Client: I have a nanobody designed against a Streptococcus NUDIX hydrolase.

Target: MANNDFRHERNKTVFGVRGSAIIIENNQLLTYYNEEKKTYYLPGGAIEIGESTKEAIKREVMEELGIACQVSDLLFVVENEFSLSKKNFHNIEFHYAVTLLESAPNDIFEDGNLPIKWLAINDLASYNLNPGFLKEALLHPQTTLQHIVNLNKKQ

Starting design: EVQLVESGGGLVQPGGSLRLSCAASGFTFSDYEIAWFRQAPGKEREGVSGIDDLYGFTYYADSVKGRFTISSDNAKNTVYLQMNSLRPEDTAVYYCARGRPGRLRALRPSRMDYWGKGTLVTVSS

Folding the sequences together gives this model.
């Protein structure tokens, strides 16, 4: 299958649309921990061309966790610029509330993959969680969609 | 035509080293992640290591961390797996595979859309 990700590079800037899953159980957020980067990330990935954002989240959760899920409210739309690996990124990100339809894997160590880590919502400030706006936003949930702008104004 | 061609396998004594190569052709190399998997007789195929230059991630199974190093040469469209301090339990057919980049839990067979034919590594005295 050819790579059909909604992503493009122009002038060393990568543009893309991504989906992220916000999965909360027992007041804890499901994340993946990258030991090399010492950073926590949400499940998710690039949207494929011709795929809705809800379809993409459902697909990514199945591919990453092996679990069927229900995708419900869109919580955040994020304009996100950052630099990583000497590339600049400009993403539009869709963050959905997601409910798993089965128990999450207890296996923290799927060998070779980033381990699953559940972080207490009240303690998010003590973690290097990306994207950073989540630390405050998840402490003060809103009933309406929030538009987040994280643009890099340097250079 | 998409091709992934593994080479560098062979017989080596415990404690020895091998370098595997995965030569890619028939697609735009930078549009994909490349990963190594292995399958020992009677076992399921398991992830070994992956490289994804989009976000700058490399991945290693715990069983190979510190002993194996993945790298790429984009000019040659080739990914390498340097395998040091080899053990009998590393004996397997090693496959390279490609998947879509920018994925955090990438060493799952279900994420790969093309597989090489494999190269045999035997670690034995």
């Amino acid at each position: 299958m050819a790579n059909n990700d909604f992503r493009h590079e122009r002038n060393k800037t990568v543009f893309g649309v991504r989906g992220s899953a916000i999965i909360i159980e027992n007041n804890q957020l499901l994340t993946y921990y990258n030991e090399e980067k010492k950073t926590y990330y949400l499940p998710g990935g690039a949207i494929e061309i011709g795929e809705s954002t809800k379809e993409a989240i459902k697909r990514e959760v199945m591919e990453e966790l092996g679990i069927a899920c229900q995708v419900s409210d869109l919580l955040f739309v994020v304009e996100n610029e950052f630099s990583l690996s000497k590339k600049n990124f400009h993403n539009i990100e869709f963050h959905y509330a997601v409910t798993l339809l089965e128990s999450a894997p207890n296996d923290i160590f799927e060998d070779g993959n980033l381990p699953i880590k559940w972080l207490a919502i009240n303690d998010l400030a003590s973690y290097n969680l990306n994207p950073g706006f989540l630390k405050e936003a998840l402490l003060h949930p809103q009933t309406t969609l929030q538009h987040i702008v994280n643009l890099n104004k340097k250079q | 035509e998409v091709q992934l061609v593994e080479s560098g396998g062979g017989l080596v004594q415990p404690g020895g080293s091998l370098r595997l190569s995965c030569a890619a052709s028939g697609f735009t190399f930078s549009d994909y992640e490349i990963a190594w998997f292995r399958q020992a007789p009677g076992k399921e195929r398991e992830g070994v290591s992956g490289i994804d230059d989009l976000y700058g991630f490399t991945y290693y199974a715990d069983s190979v961390k510190g002993r194996f190093t993945i790298s790429s040469d984009n000019a040659k469209n080739t990914v390498y797996l340097q395998m040091n301090s080899l053990r009998p339990e590393d004996t397997a057919v090693y496959y390279c595979a490609r998947g879509r980049p920018g994925r955090l839990r990438a060493l799952r067979p279900s994420r790969m859309d093309y597989w090489g034919k494999g190269t045999l590594v035997t670690v034995s005295s």

How does it sit?

Consultant: All structures and outcomes here are computed, not measured. Numbering runs sequentially along each chain. In CDR2, Leu54 and Tyr55 pack against target Phe89, and Tyr55 hydrogen-bonds to target Arg18. In CDR3, Arg100, Arg105, Arg108 and Arg111 pair with the target's Glu48, Glu63, Glu64 and Glu110. CDR1 touches target Asn3.

Client: What do Y55L, R108S and D113N do together?

Consultant: They are expected to reduce affinity greatly. Leucine cannot make Tyr55's hydrogen bond, and serine cannot replace Arg108's salt bridge to target Glu110; binder Asp113 only grazed the target. No reliable pose emerges, so the new contacts are unknown.

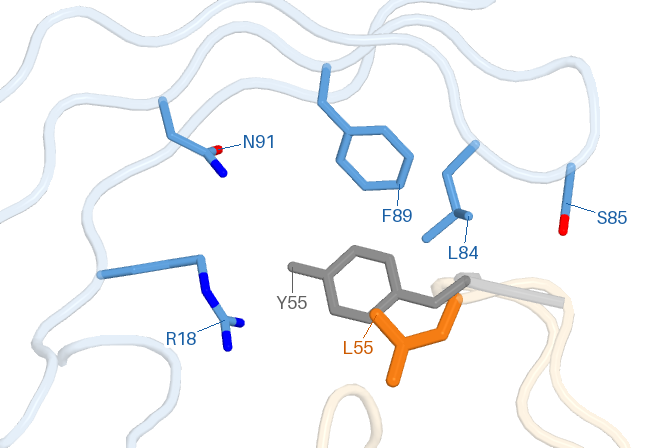
Y55L near target Arg18, Leu84 and Phe89, with the old side chain gray, the new one orange and target residues blue. The close-ups each come from a single predicted structure, whose polar contacts are dashed; a bond that most other predictions lack is treated as absent in the text.

Client: And S110L with D113E?

Consultant: That is a large predicted loss. Neither CDR3 position makes much contact before or after, so the cause is unclear, though hydrogen bonds to target Asn3, Asp111 and Asn113 disappear elsewhere.

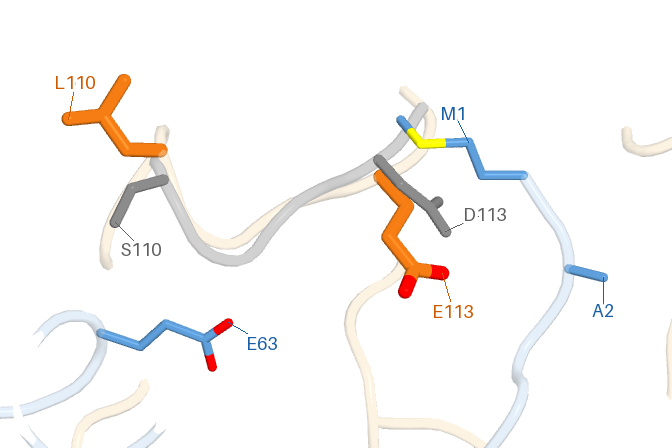
D113E and S110L with target Met1, Ala2 and Glu63.

Client: What about L104K and R108Q?

Consultant: This variant is a poorer predicted binder. In CDR3, Lys104 keeps leucine's packing on target Tyr32 and adds a salt bridge to Glu64, but approaches the target's like-charged Arg18. Neutral Gln108 gives up the Glu110 salt bridge. Either mutation could be responsible.

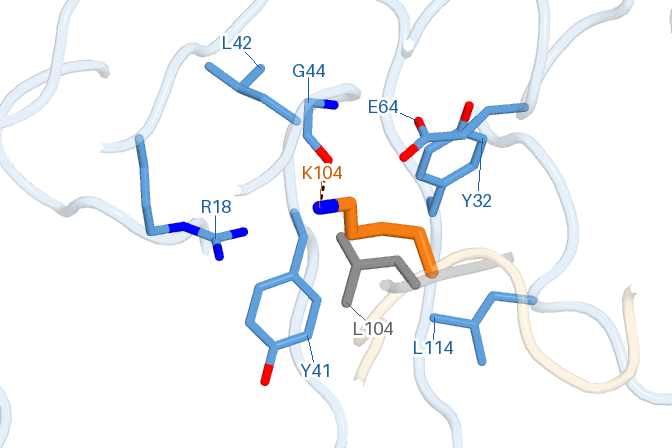
L104K among target Arg18, Tyr32 and Glu64.

Client: How does R105G fare?

Consultant: It is expected to be a much weaker binder. Arg105 packed on target Glu64 and paired with Glu110; glycine does neither, and binder Arg111 also loses its salt bridge. In this design, the arginine seems to help secure CDR3.

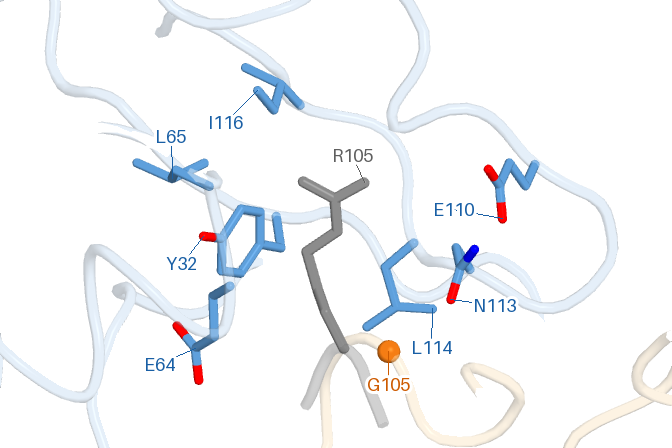
R105G beside target Glu64, Glu110 and Asn113.

Client: And R111K?

Consultant: It is inferior by the score. Arg111 formed a salt bridge with target Glu64, whereas lysine finds no stable partner. The charge is unchanged, so arginine's reach and broad hydrogen-bonding tip probably matter.

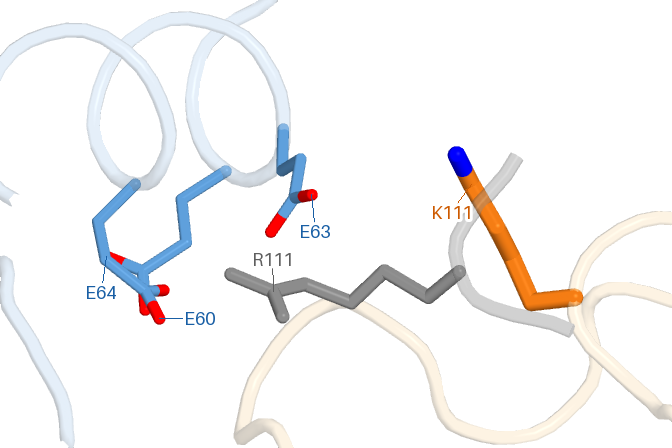
R111K near target Glu60, Glu63 and Glu64.

Client: What happens with S110N?

Consultant: A predicted loss. Neither residue holds a steady target contact, yet binder Arg100 and Arg111 lose salt bridges to target Glu63 and Glu64. Serine may support the loop's shape.

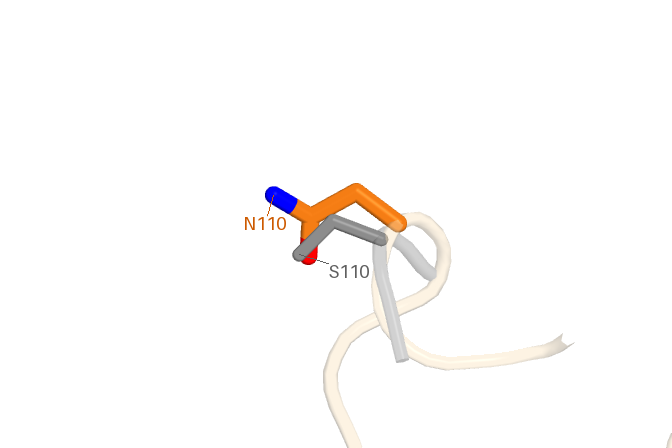
S110N, with the old binder laid onto the new pose and no target residue close enough to draw.

Client: How about L107Y?

Consultant: It is expected to reduce affinity sharply. Tyrosine packs on target Gly112 as leucine did, but the backbone hydrogen bonds from binder positions 106 and 107 to target Asn113 vanish. The ring may fit poorly in this version of CDR3.

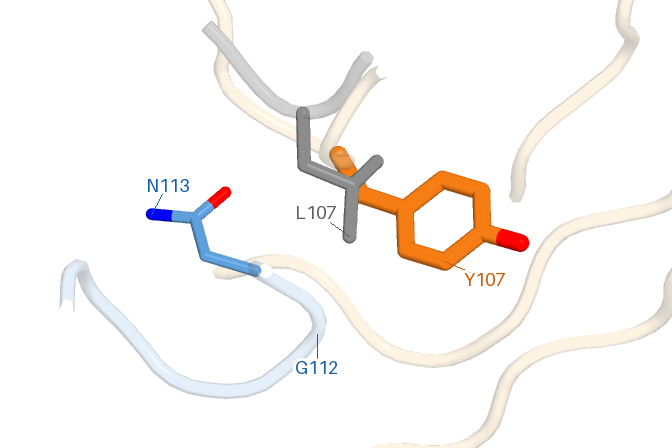
L107Y beside target Gly112 and Asn113.

Client: And L54F with L104A?

Consultant: The pair is far inferior by the score. Leu54 nestled against target Arg7, Val14 and Phe89, and Leu104 against target Tyr32. Phenylalanine might crowd the first site and alanine underfill the second, but there is no dependable pose to check.

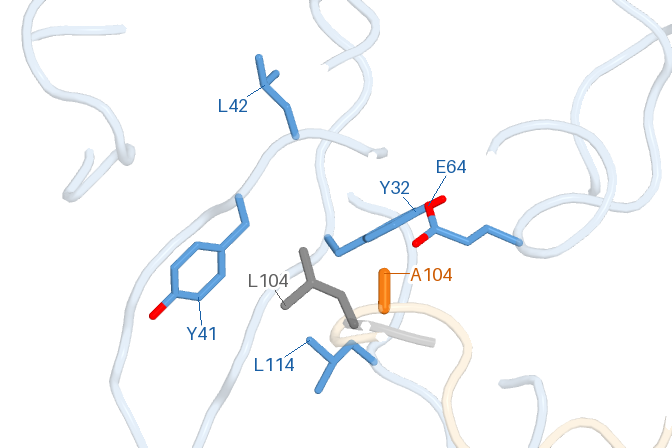
L104A near target Tyr32, Tyr41 and Leu114, with the variant laid onto the earlier design's pose.

Client: What do Y55H and S110A give?

Consultant: A much poorer predicted binder. His55 retains packing on target Phe89 but loses tyrosine's contacts with Arg18, Leu84 and Ser85, plausibly because it is shorter. Ala110, like serine, stays clear of the target, though it could contribute indirectly.

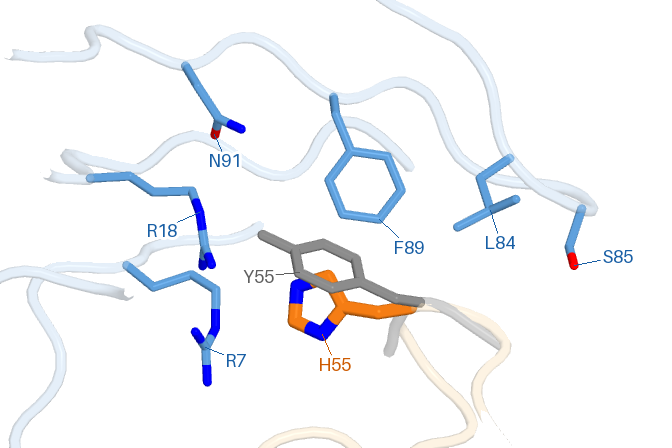
Y55H among target Arg18, Leu84, Ser85 and Phe89.

Client: What about S30D, G56E and L104R?

Consultant: Together they are expected to enhance affinity, and this becomes the working design. In CDR1, Asp30 gains a salt bridge to target Lys87, despite nearby Glu9. Glycine offered only a backbone bond to target Ser85; Glu56 packs on Leu84 and hydrogen-bonds to Ser85 and Lys86. Arg104 keeps the packing on target Tyr32, extends to Ile116, and bonds to the backbones of Glu64 and Leu114. The credit cannot be divided.

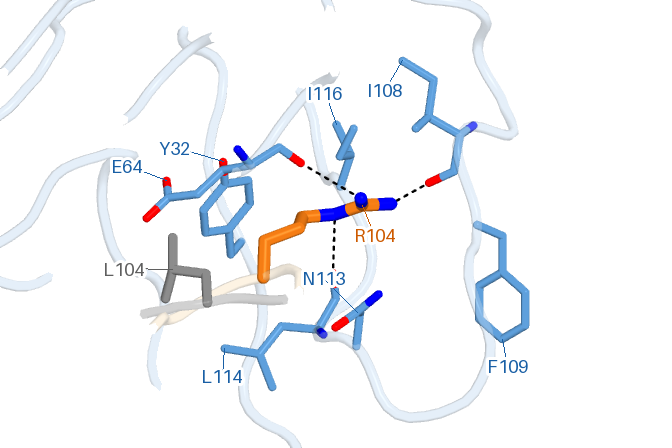
L104R among target Tyr32, Glu64, Leu114 and Ile116, with the old binder laid onto the new pose.

Client: From there, what of L54F, Y59P and R103Y?

Consultant: The predicted loss is large. Phe54 drops leucine's contact with target Lys87, and Pro59 touches Gly112 where tyrosine packed on Leu114. Tyr103 packs on target Tyr32, Tyr41 and Leu114 but lacks arginine's hydrogen bond to the Leu42 backbone. Any of these could contribute.

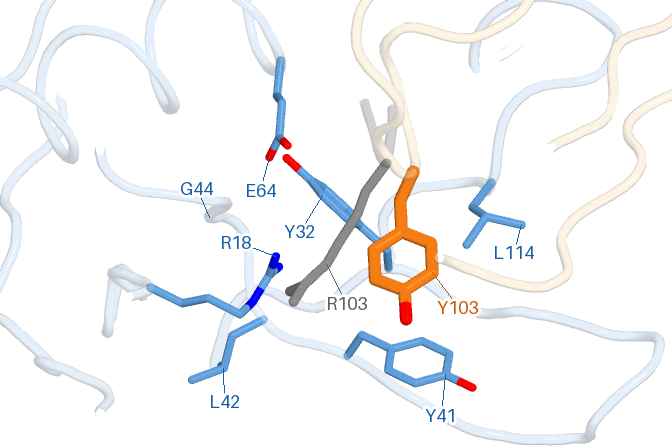
R103Y near target Tyr32, Tyr41 and Leu42.

Client: And R104F, L107Y and D113F?

Consultant: Predicted affinity is about unchanged, so the working design stays. Phe104 trades arginine's hydrogen bonds for packing on target Tyr32 and Tyr41. Tyr107 adds a backbone bond to target Asn113, and Phe113 packs on the previously grazed Met1. The pose shifts, and gains may offset losses.

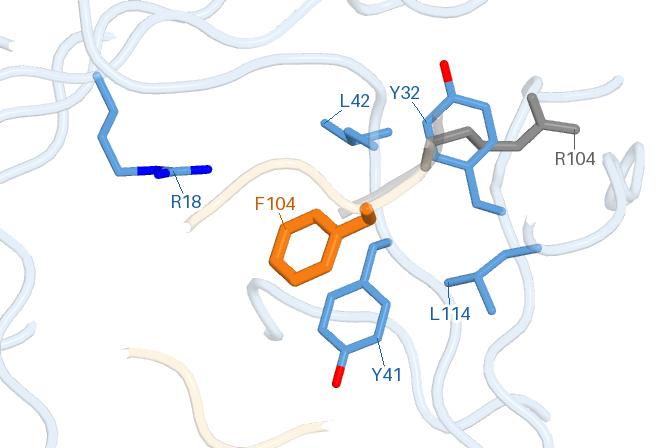
R104F near target Tyr32 and Tyr41, with the old binder laid onto the new pose.

Client: How do G102S and R105G fare together?

Consultant: This variant is expected to be a stronger binder and becomes the working design. Ser102 brushes target Glu64, where glycine had no steady contact, while Gly105 surrenders arginine's bonds to Glu63, Glu64 and Glu110. Binder Arg103 gains contacts with target Ser20 and Gly44.

Client: Why does that differ from R105G alone?

Consultant: Perhaps Arg104 now anchors the loop, or Ser102 reshapes it; nothing separates these explanations.

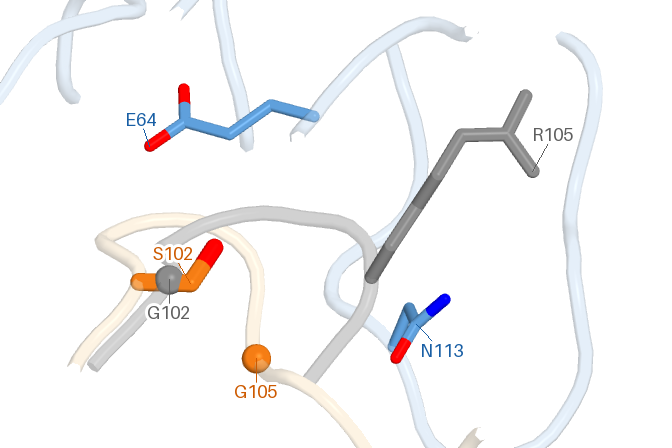
R105G and G102S near target Glu64 and Asn113, with the old binder laid onto the new pose.

Client: What about D30S, D31F and R104L?

Consultant: They make a far poorer predicted binder, with a shifted pose. Ser30 and Phe31 forfeit salt bridges to target Lys87 and Arg7, although Phe31 packs on Arg7. Leu104 retains only target Tyr32 from arginine's network. Lost polar contacts are a plausible cause.

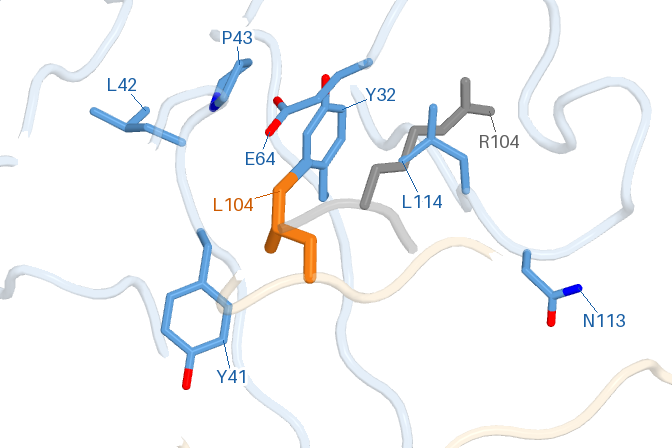
R104L among target Tyr32, Glu64 and Leu114.

Client: And A106P?

Consultant: That is a predicted gain, carried into the working design. Proline, like alanine, merely grazes target Asn113, so contacts do not explain it. It may stiffen CDR3 in a suitable shape.

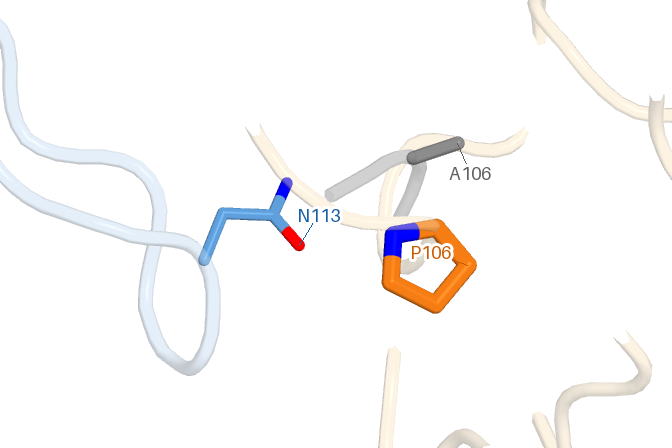
A106P beside target Asn113.

Client: Which design is best overall?

Consultant: The one carrying S30D, G56E, G102S, L104R, R105G and A106P. It is expected to bind far more strongly than the start, and its modelled interface is confident.

Final design: EVQLVESGGGLVQPGGSLRLSCAASGFTFDDYEIAWFRQAPGKEREGVSGIDDLYEFTYYADSVKGRFTISSDNAKNTVYLQMNSLRPEDTAVYYCARGRPSRRGPLRPSRMDYWGKGTLVTVSS

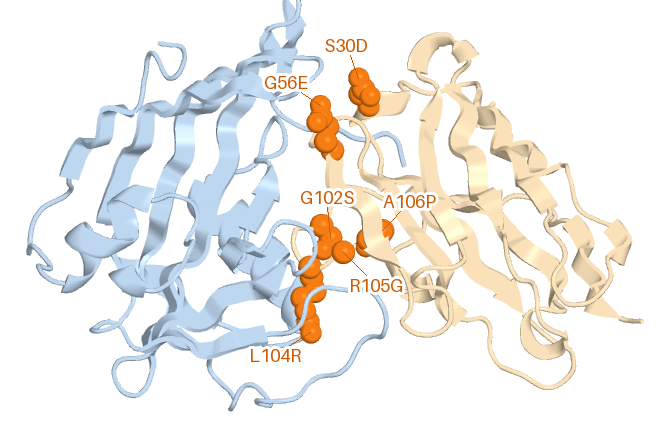
The final complex, with the target pale blue, the binder pale orange and side chains that differ from the start as orange spheres.

Client: So what does this target want?

Consultant: The predictions favor CDR3 arginines: 100, 108 and 111 facing the target's Glu48, Glu63 and Glu110, and 103 and 104 packing on target Tyr32 while bonding to nearby backbone. They favor Leu54 and Tyr55 against target Phe89, Glu56 at the Ser85 loop, and aspartates at 30 and 31 for Lys87 and Arg7, though these preferences come largely from combined mutations. Proline suits binder position 106, and serine 110.

They disfavor lysine at binder position 111, and every variant that replaces Leu54, Tyr55 or Arg108 fares worse. Context matters for Gly105 and Tyr107: each is a large predicted loss alone in the starting design, yet is tolerated alongside other mutations.